Engineer: The target is a DUF600 family protein from Spirobacillus cienkowskii: MSQEIMICEKITQLIKPTMPDDLYKIVFKIGVESNAKSISYNTFFENKKNKDISDNFEVPDEVTDNILVLFEELWYFMQEKHGMWSLCYFYVYQNGDFKIDYIFNPSNCFRSEYSRKYNFIDQ

The starting binder is a nanobody: QVQLQESGGGLVQAGGSLRLSCAASGSVSSTSPRTWYRQAPGKQREWVATMFSDGSAFYASSVEGRFTLSRDNAKNTVYLQMNSLKPEDTAVYYCNLYLRGQSYWGQGTQVTVSS

In silico complex, binder last:
């Protein structure tokens, strides 16, 4: 199992028990400064009725701290293999599945088309 | 606030062992995630291992099987047992603690592995 998959599975493992039964998915929007000196995040969620409620989903502080460490580890791993991403969207579904979309800092410009998998925000 | 104190570094021959300690003090839970990084001169900082709040740990592939994390919650201390040391493990080892979205660093402890 790749390091990337192991990290993503751990994030999912930490989040899933905190999800109320009426949610369909949670989306984490993770931003990283170019040298990982700061990491920011926002959470979004979609209930099972497909209502777009952008209210914070309260993730306990301890869980948040652990997943932010995991995103930093993911950043270091990915820079060695594929490059430095500046933004990613991490999806956790009620059934325990996950999805991740990366946006790298390309030399030619950062654009939303690199994040063409951002169905949550455009929908 | 939160302060981290690394200790246990030193000079050791290849194949030897060292145990690093990262003691945390201040307004911090003993279960806050604790990470070891290392940095050799002229190189980027490298992730080594993380102890998560639930007591599980992840290791970089370069150290897996040789390094082991453990935790003493009463002392608010995380240990990195480093076995089968190689010259490539020579670096300053830093402890990092993440609390409420903020990262806290210790001063670092030097590990030197001679051939």
């Amino acid at each position: 199992m790749s390091q990337e998959i192991m990290i993503c599975e751990k994030i999912t493992q930490l989040i899933k028990p905190t999800m109320p039964d009426d949610l369909y998915k949670i989306v984490f929007k993770i931003g990283v400064e170019s040298n990982a000196k700061s990491i920011s995040y926002n959470t979004f969620f979609e209930n099972k009725k497909n209502k777009d409620i952008s209210d914070n989903f309260e993730v306990p502080d301890e869980v948040t701290d652990n997943i932010l460490v995991l995103f930093e580890e993911l950043w270091y791993f990915m820079q060695e293999k594929h490059g430095m991403w500046s933004l990613c969207y991490f999806y956790v579904y009620q059934n325990g599945d996950f999805k991740i979309d990366y946006i790298f800092n390309p030399s030619n410009c950062f654009r939303s088309e690199y994040s063409r998998k951002y169905n949550f925000i455009d929908q | 606030q939160v302060q981290l104190q690394e200790s246990g570094g030193g000079l050791v021959q290849a194949g030897g062992s060292l145990r690093l300690s990262c003691a945390a003090s201040g307004s911090v839970s003993s279960t806050s995630p604790r990470t070891w990084y290392r940095q050799a001169p002229g190189k980027q900082r490298e992730w080594v291992a993380t102890m998560f709040s639930d007591g599980s740990a992840f290791y970089a592939s370069s150290v897996e099987g040789r390094f082991t994390l453990s935790r003493d919650n009463a002392k608010n201390t995380v240990y990195l047992q480093m076995n089968s040391l190689k010259p490539e493990d020579t670096a300053v080892y830093y402890c990092n603690l993440y609390l409420r979205g903020q990262s806290y660093w210790g001063q670092g402890t030097q590990v030197t592995v001679s051939s």

Where does it sit?

Analyst: Mainly on an acidic helical stretch of the target, from Asp61 to Tyr76, which includes nonpolar Leu68, Val69 and Leu70. The target's Met6, Ile7 and Lys10 lie alongside. All structures and binding outcomes here are predictions, with no measurements behind them. Numbering is sequential along each chain and follows no antibody scheme.

Engineer: The binder's Leu99, in CDR3, only grazes the target's Asp65. Does the leucine 99 to methionine mutant bind more or less tightly than the starting design?

Analyst: Neither; predicted binding is about the same. Met99 also just brushes Asp65, so a similarly sized nonpolar side chain seems tolerated. The starting design stays.

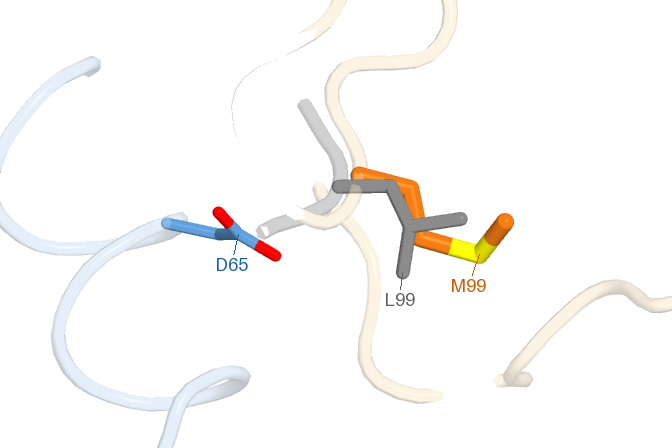
Leucine 99 to methionine, with the old side chain gray, the new one orange and the target's Asp65 blue. Here and below, any dashes link polar atoms that lie close in one sampled model; some don't hold up in repeat predictions, and the text doesn't count them.

Engineer: Ser56 in CDR2 hydrogen-bonds to the target's Lys10. Does serine 56 to glycine compromise binding?

Analyst: Yes, severely, in the prediction. No reliable pose emerges. Glycine removes the bonding hydroxyl and may also loosen the loop.

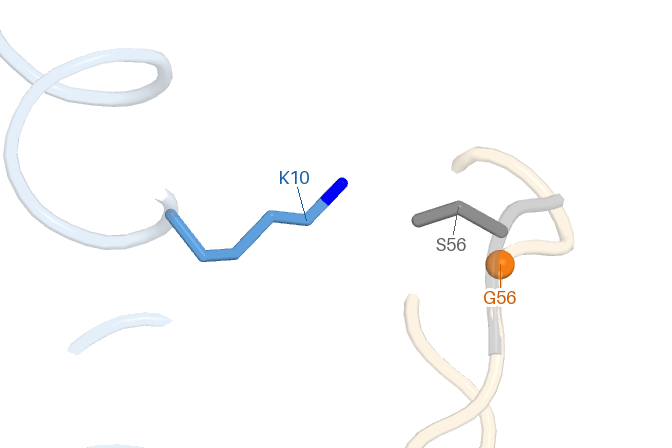
Serine 56 to glycine, with the target's Lys10.

Engineer: Thr31 in CDR1 lightly touches the target's Glu62. Is threonine 31 to asparagine an improvement?

Analyst: No, it is predicted to be a large step backward. The mutant cannot be placed confidently, and so faint an original contact doesn't explain why.

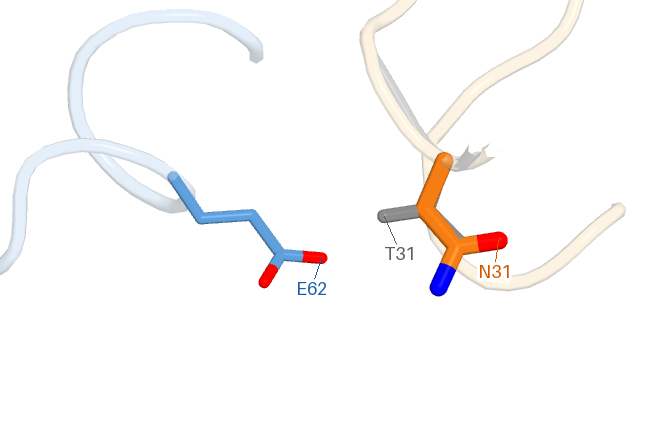
Threonine 31 to asparagine, with the target's Glu62.

Engineer: Pro33 in CDR1 rests against the target's Asp65, Asn66 and Val69. Does proline 33 to alanine weaken or strengthen the grip?

Analyst: It strengthens the modelled grip. Ala33 only skims Asn66 and Val69, but the binder's Thr31 and Tyr59 gain backbone hydrogen bonds to the target's Asn66 and Gln3, while some CDR2 contacts go. Removing the rigid ring may let the binder settle differently. Ala33 carries forward.

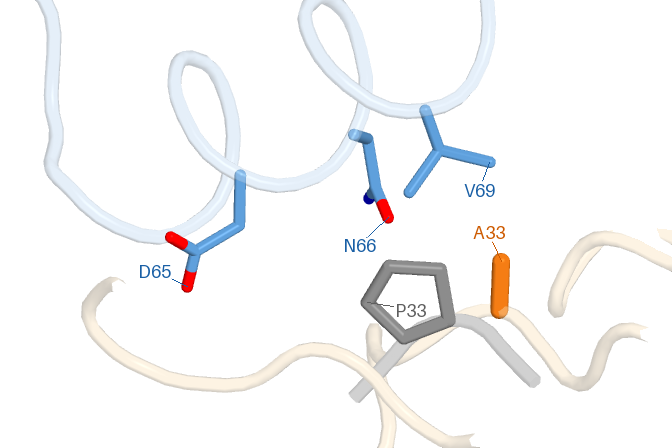
Proline 33 to alanine, with the target's Asp65, Asn66 and Val69.

Engineer: Phe58 in CDR2 lies against the target's Met6, Ile7, Lys10 and Leu70. After phenylalanine 58 to arginine, does the binder attach better?

Analyst: Yes, it is expected to. The pose shifts, and Arg58 forms a salt bridge with the target's Glu73 and a hydrogen bond to its Gln3. Charge pairing apparently outweighs the lost aromatic packing. This becomes the best design so far.

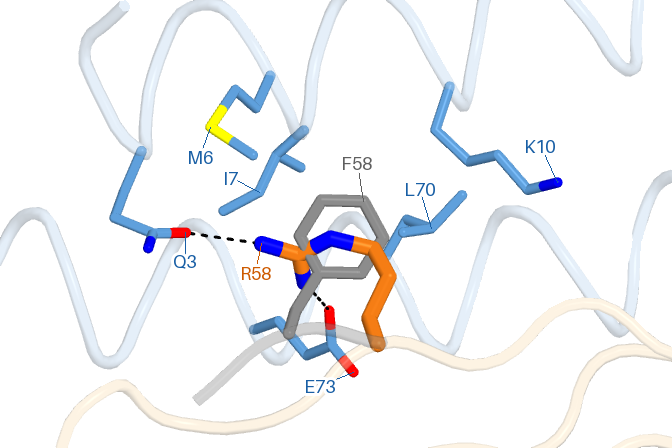
Phenylalanine 58 to arginine, with the target's Gln3, Met6, Ile7, Lys10, Leu70 and Glu73.

Engineer: Tyr98 in CDR3 contacts the target's Asp65, Leu68 and Val69 and hydrogen-bonds to Glu72. Would tyrosine 98 to tryptophan hurt the grip?

Analyst: Yes, predicted binding weakens greatly. The binder takes a different pose, with Trp98 against the target's Lys16 and Gly96. The larger ring lacks tyrosine's hydroxyl and probably fits the original spot poorly.

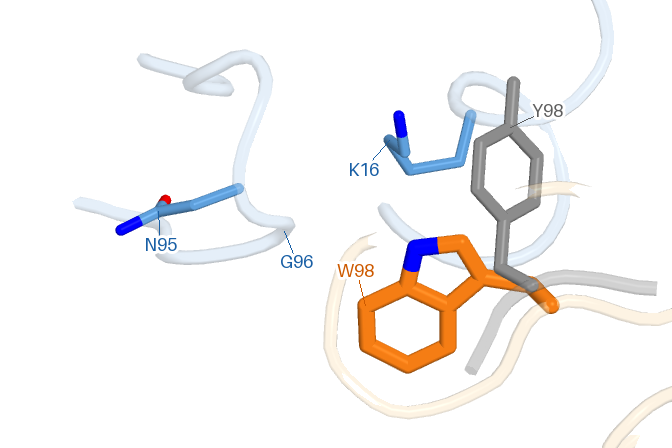
Tyrosine 98 to tryptophan, with the old binder laid onto the new pose, near the target's Lys16, Asn95 and Gly96.

Engineer: The binder's Phe52 touches the target's Lys10, Asn66 and Leu70. Its Arg100 leans on the target's Asp61 and makes a backbone hydrogen bond to Asp65. Does the mutant with phenylalanine 52 to leucine plus arginine 100 to lysine bind better or worse than the best design so far?

Analyst: Better; computed binding improves. Leu52 still meets Lys10 and Leu70, while Lys100 keeps arginine's contacts and adds a salt bridge with Asp61. The binder's Arg58 also reaches Leu70 but loses its bond to Gln3. Better fit or charge pairing could be responsible, so neither mutation gets sole credit. Both are kept.

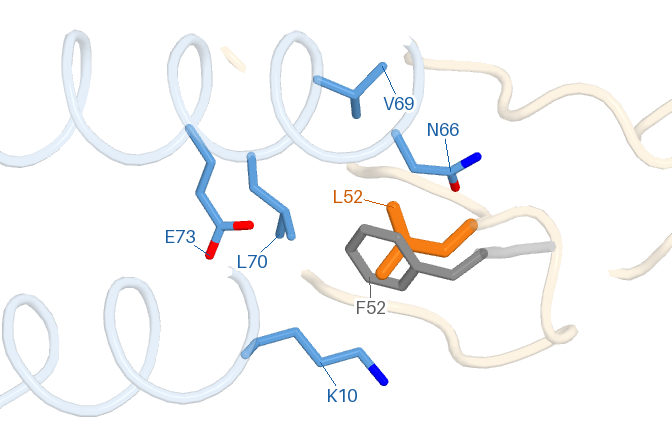
Phenylalanine 52 to leucine, with the target's Lys10, Asn66, Val69, Leu70 and Glu73.

Engineer: The binder's Leu52 now sits on the target's Lys10 and Leu70, and its Ser53 touches the target's Glu62 and hydrogen-bonds to Asn66. Does leucine 52 to methionine plus serine 53 to alanine compromise binding?

Analyst: Yes, the predicted loss is large, and no dependable pose appears. Losing serine's hydroxyl may matter, but methionine's effect can't be separated from it.

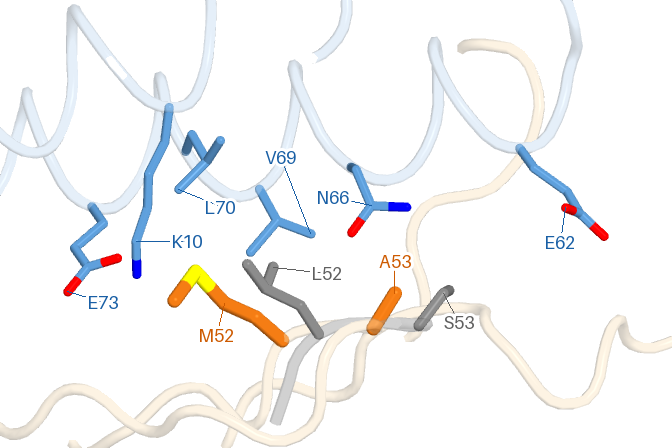
Leucine 52 to methionine and serine 53 to alanine, with target residues including Lys10, Glu62, Asn66 and Leu70.

Engineer: The binder's Leu99 still hardly reaches the target's Asp65. Does leucine 99 to alanine improve on the best design so far?

Analyst: No, it is a major predicted setback. Ala99 makes no lasting target contact, and neighbouring Tyr98 loses its hydrogen bonds to the target's Glu72 and Lys37 backbone. Since methionine is tolerated in the starting design, bulk here may support the shape of CDR3.

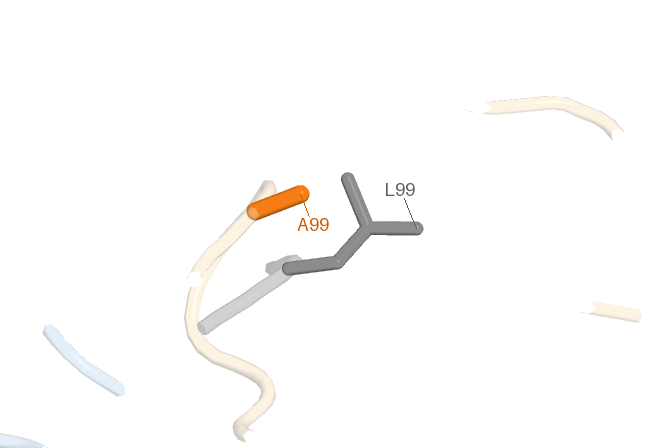
Leucine 99 to alanine, with the old binder laid onto the new pose and no target residue close enough to draw.

Engineer: The binder's Leu52 touches the target's Lys10 and Leu70, while its Arg58 rests on Leu70 and pairs with Glu73. Does leucine 52 to phenylalanine plus arginine 58 to leucine weaken or strengthen the grip?

Analyst: It sharply weakens the modelled grip. Phe52 adds contact with the target's Asn66, and Leu58 lies against Ile7 and Lys10. The missing salt bridge is a plausible cause, though this pair doesn't isolate it.

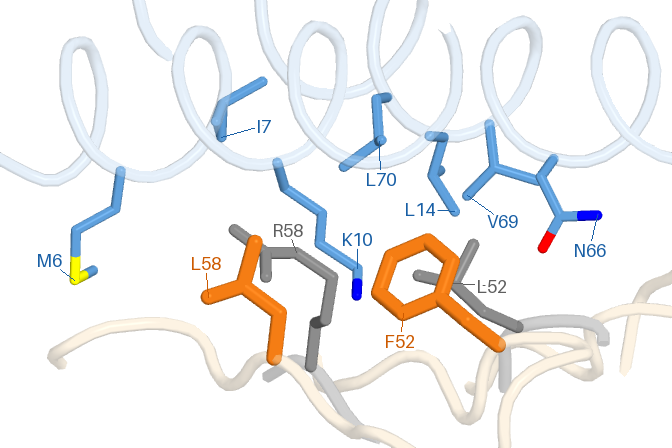
Leucine 52 to phenylalanine and arginine 58 to leucine, with target residues including Ile7, Lys10, Asn66 and Leu70.

Engineer: Asp54 in CDR2 forms a salt bridge with the target's Lys10. After aspartate 54 to phenylalanine, does the binder attach better?

Analyst: No, it is expected to attach far less well. Phe54 leans on the target's Glu62 instead, which probably cannot repay the lost charge pair.

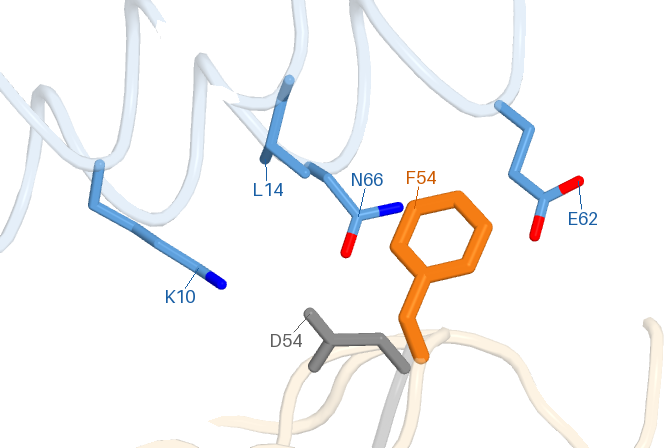
Aspartate 54 to phenylalanine, with the target's Lys10, Leu14, Glu62 and Asn66.

Engineer: Thr35 in CDR1 just brushes the target's Val69. Would threonine 35 to tyrosine hurt the grip?

Analyst: Yes, predicted binding falls steeply, with no trustworthy pose. There may be no room for a large ring, though the contacts don't establish that.

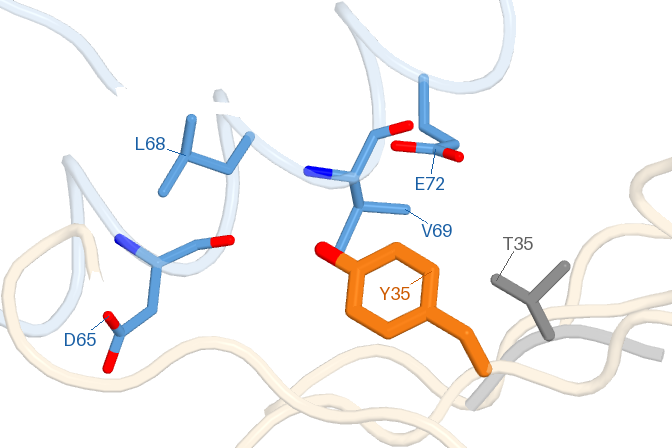
Threonine 35 to tyrosine, with the target's Asp65, Leu68, Val69 and Glu72.

Engineer: The binder's Leu52 meets the target's Lys10 and Leu70, and its Leu99 grazes Asp65. With leucine 52 to phenylalanine plus leucine 99 to lysine, does it bind the target better or worse?

Analyst: Worse; computed binding drops. Phe52 sits on the target's Val69 and Leu70, Lys99 still grazes Asp65, and the binder's Arg58 loses Leu70. The ring may crowd that arginine, but lysine could also contribute.

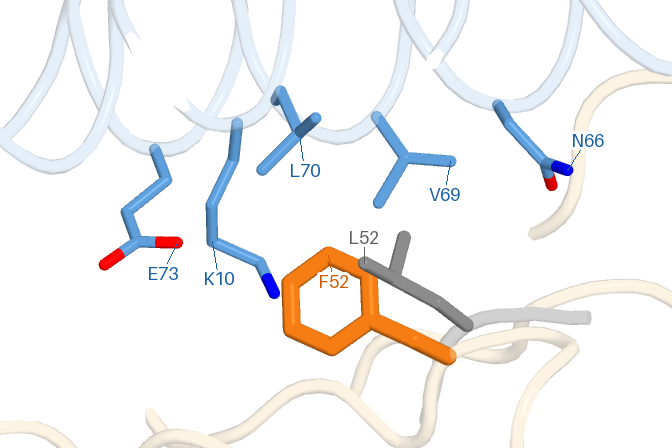
Leucine 52 to phenylalanine, with the target's Lys10, Asn66, Val69, Leu70 and Glu73.

Engineer: Does arginine 58 to leucine alone compromise binding, given Arg58's contacts with the target's Leu70 and Glu73?

Analyst: Yes, heavily, according to the prediction. Leu58 scarcely reaches either residue and cannot form the salt bridge. This mutant isolates the position and, like the comparison with phenylalanine, suggests that a long, positive side chain suits it.

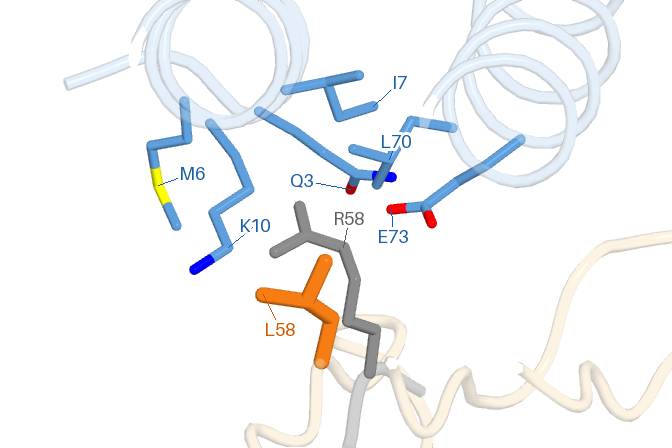
Arginine 58 to leucine, with target residues including Lys10, Leu70 and Glu73.

Engineer: The binder's Arg58 and Lys100 pair with the target's Glu73 and Asp61, respectively. Is arginine 58 to tryptophan plus lysine 100 to histidine an improvement?

Analyst: No, it is predicted to be much worse. Trp58 covers the target's Met6, Ile7, Lys10 and Glu73. His100 hydrogen-bonds to Asp61 and keeps the backbone bond to Asp65. Both salt bridges disappear, which likely matters, though each mutation's share is unknown.

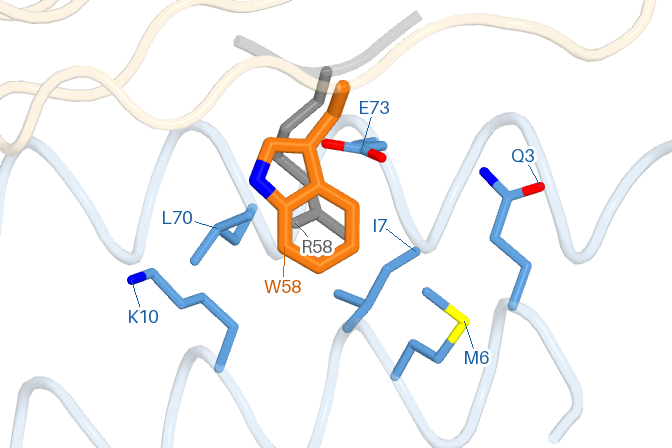
Arginine 58 to tryptophan, with target residues including Met6, Ile7, Lys10 and Glu73.

Engineer: Besides pairing with the target's Asp61, the binder's Lys100 bonds through its backbone to Asp65. Does lysine 100 to glutamate weaken or strengthen the grip?

Analyst: It greatly weakens the predicted grip. Glu100 finds no stable contact, probably because those aspartates repel its negative charge.

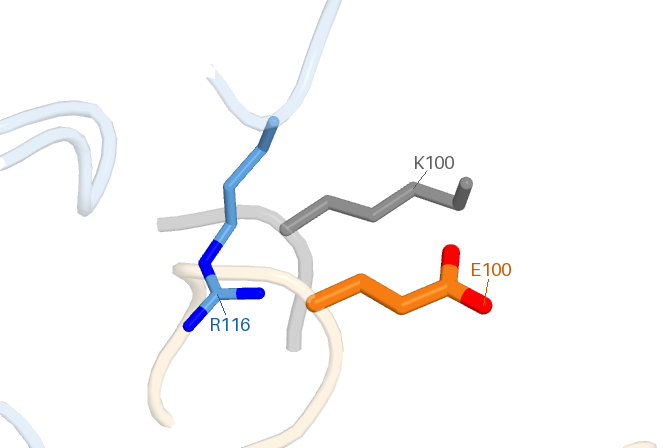
Lysine 100 to glutamate, with the old binder laid onto the new pose and the target's Arg116 drawn.

Engineer: Which design is best overall?

Analyst: The one combining proline 33 to alanine, phenylalanine 52 to leucine, phenylalanine 58 to arginine and arginine 100 to lysine. It is predicted to bind far better than the start, with a confidently modelled interface: QVQLQESGGGLVQAGGSLRLSCAASGSVSSTSARTWYRQAPGKQREWVATMLSDGSARYASSVEGRFTLSRDNAKNTVYLQMNSLKPEDTAVYYCNLYLKGQSYWGQGTQVTVSS

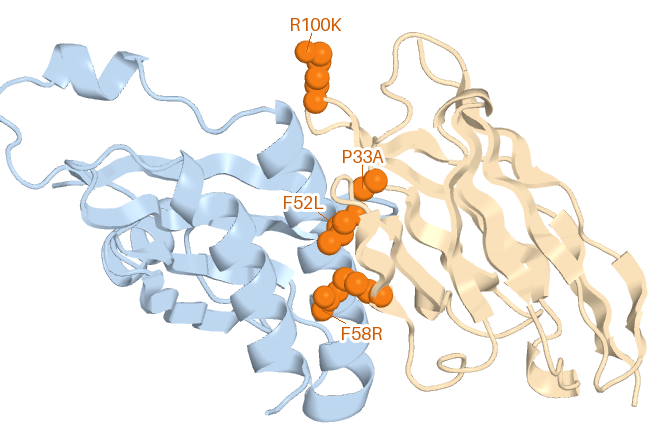
The final complex, with the target pale blue, the binder pale orange and side chains that differ from the start as orange spheres.

Engineer: What does this target want from a binder?

Analyst: The predictions favor matched charges: the binder's Arg58 against the target's Glu73, Lys100 against Asp61, and Asp54 against Lys10. Between them, the binder's Leu52 and Thr50 cover the target's Leu70 and Val69, although leucine's advantage is never isolated. Hydroxyls appear to suit binder positions 53 and 98, bonding to the target's Asn66 and Glu72, and alanine beats proline at 33. Framework residues Tyr37 and Trp47 add aromatic contact with the target's Tyr76, but remain untested.

The predictions argue against removing or reversing those charges, putting larger rings at binder positions 35 or 98, or placing glycine at 56. They also favor keeping Thr31 and a bulky nonpolar residue at 99, even though both hardly touch the target.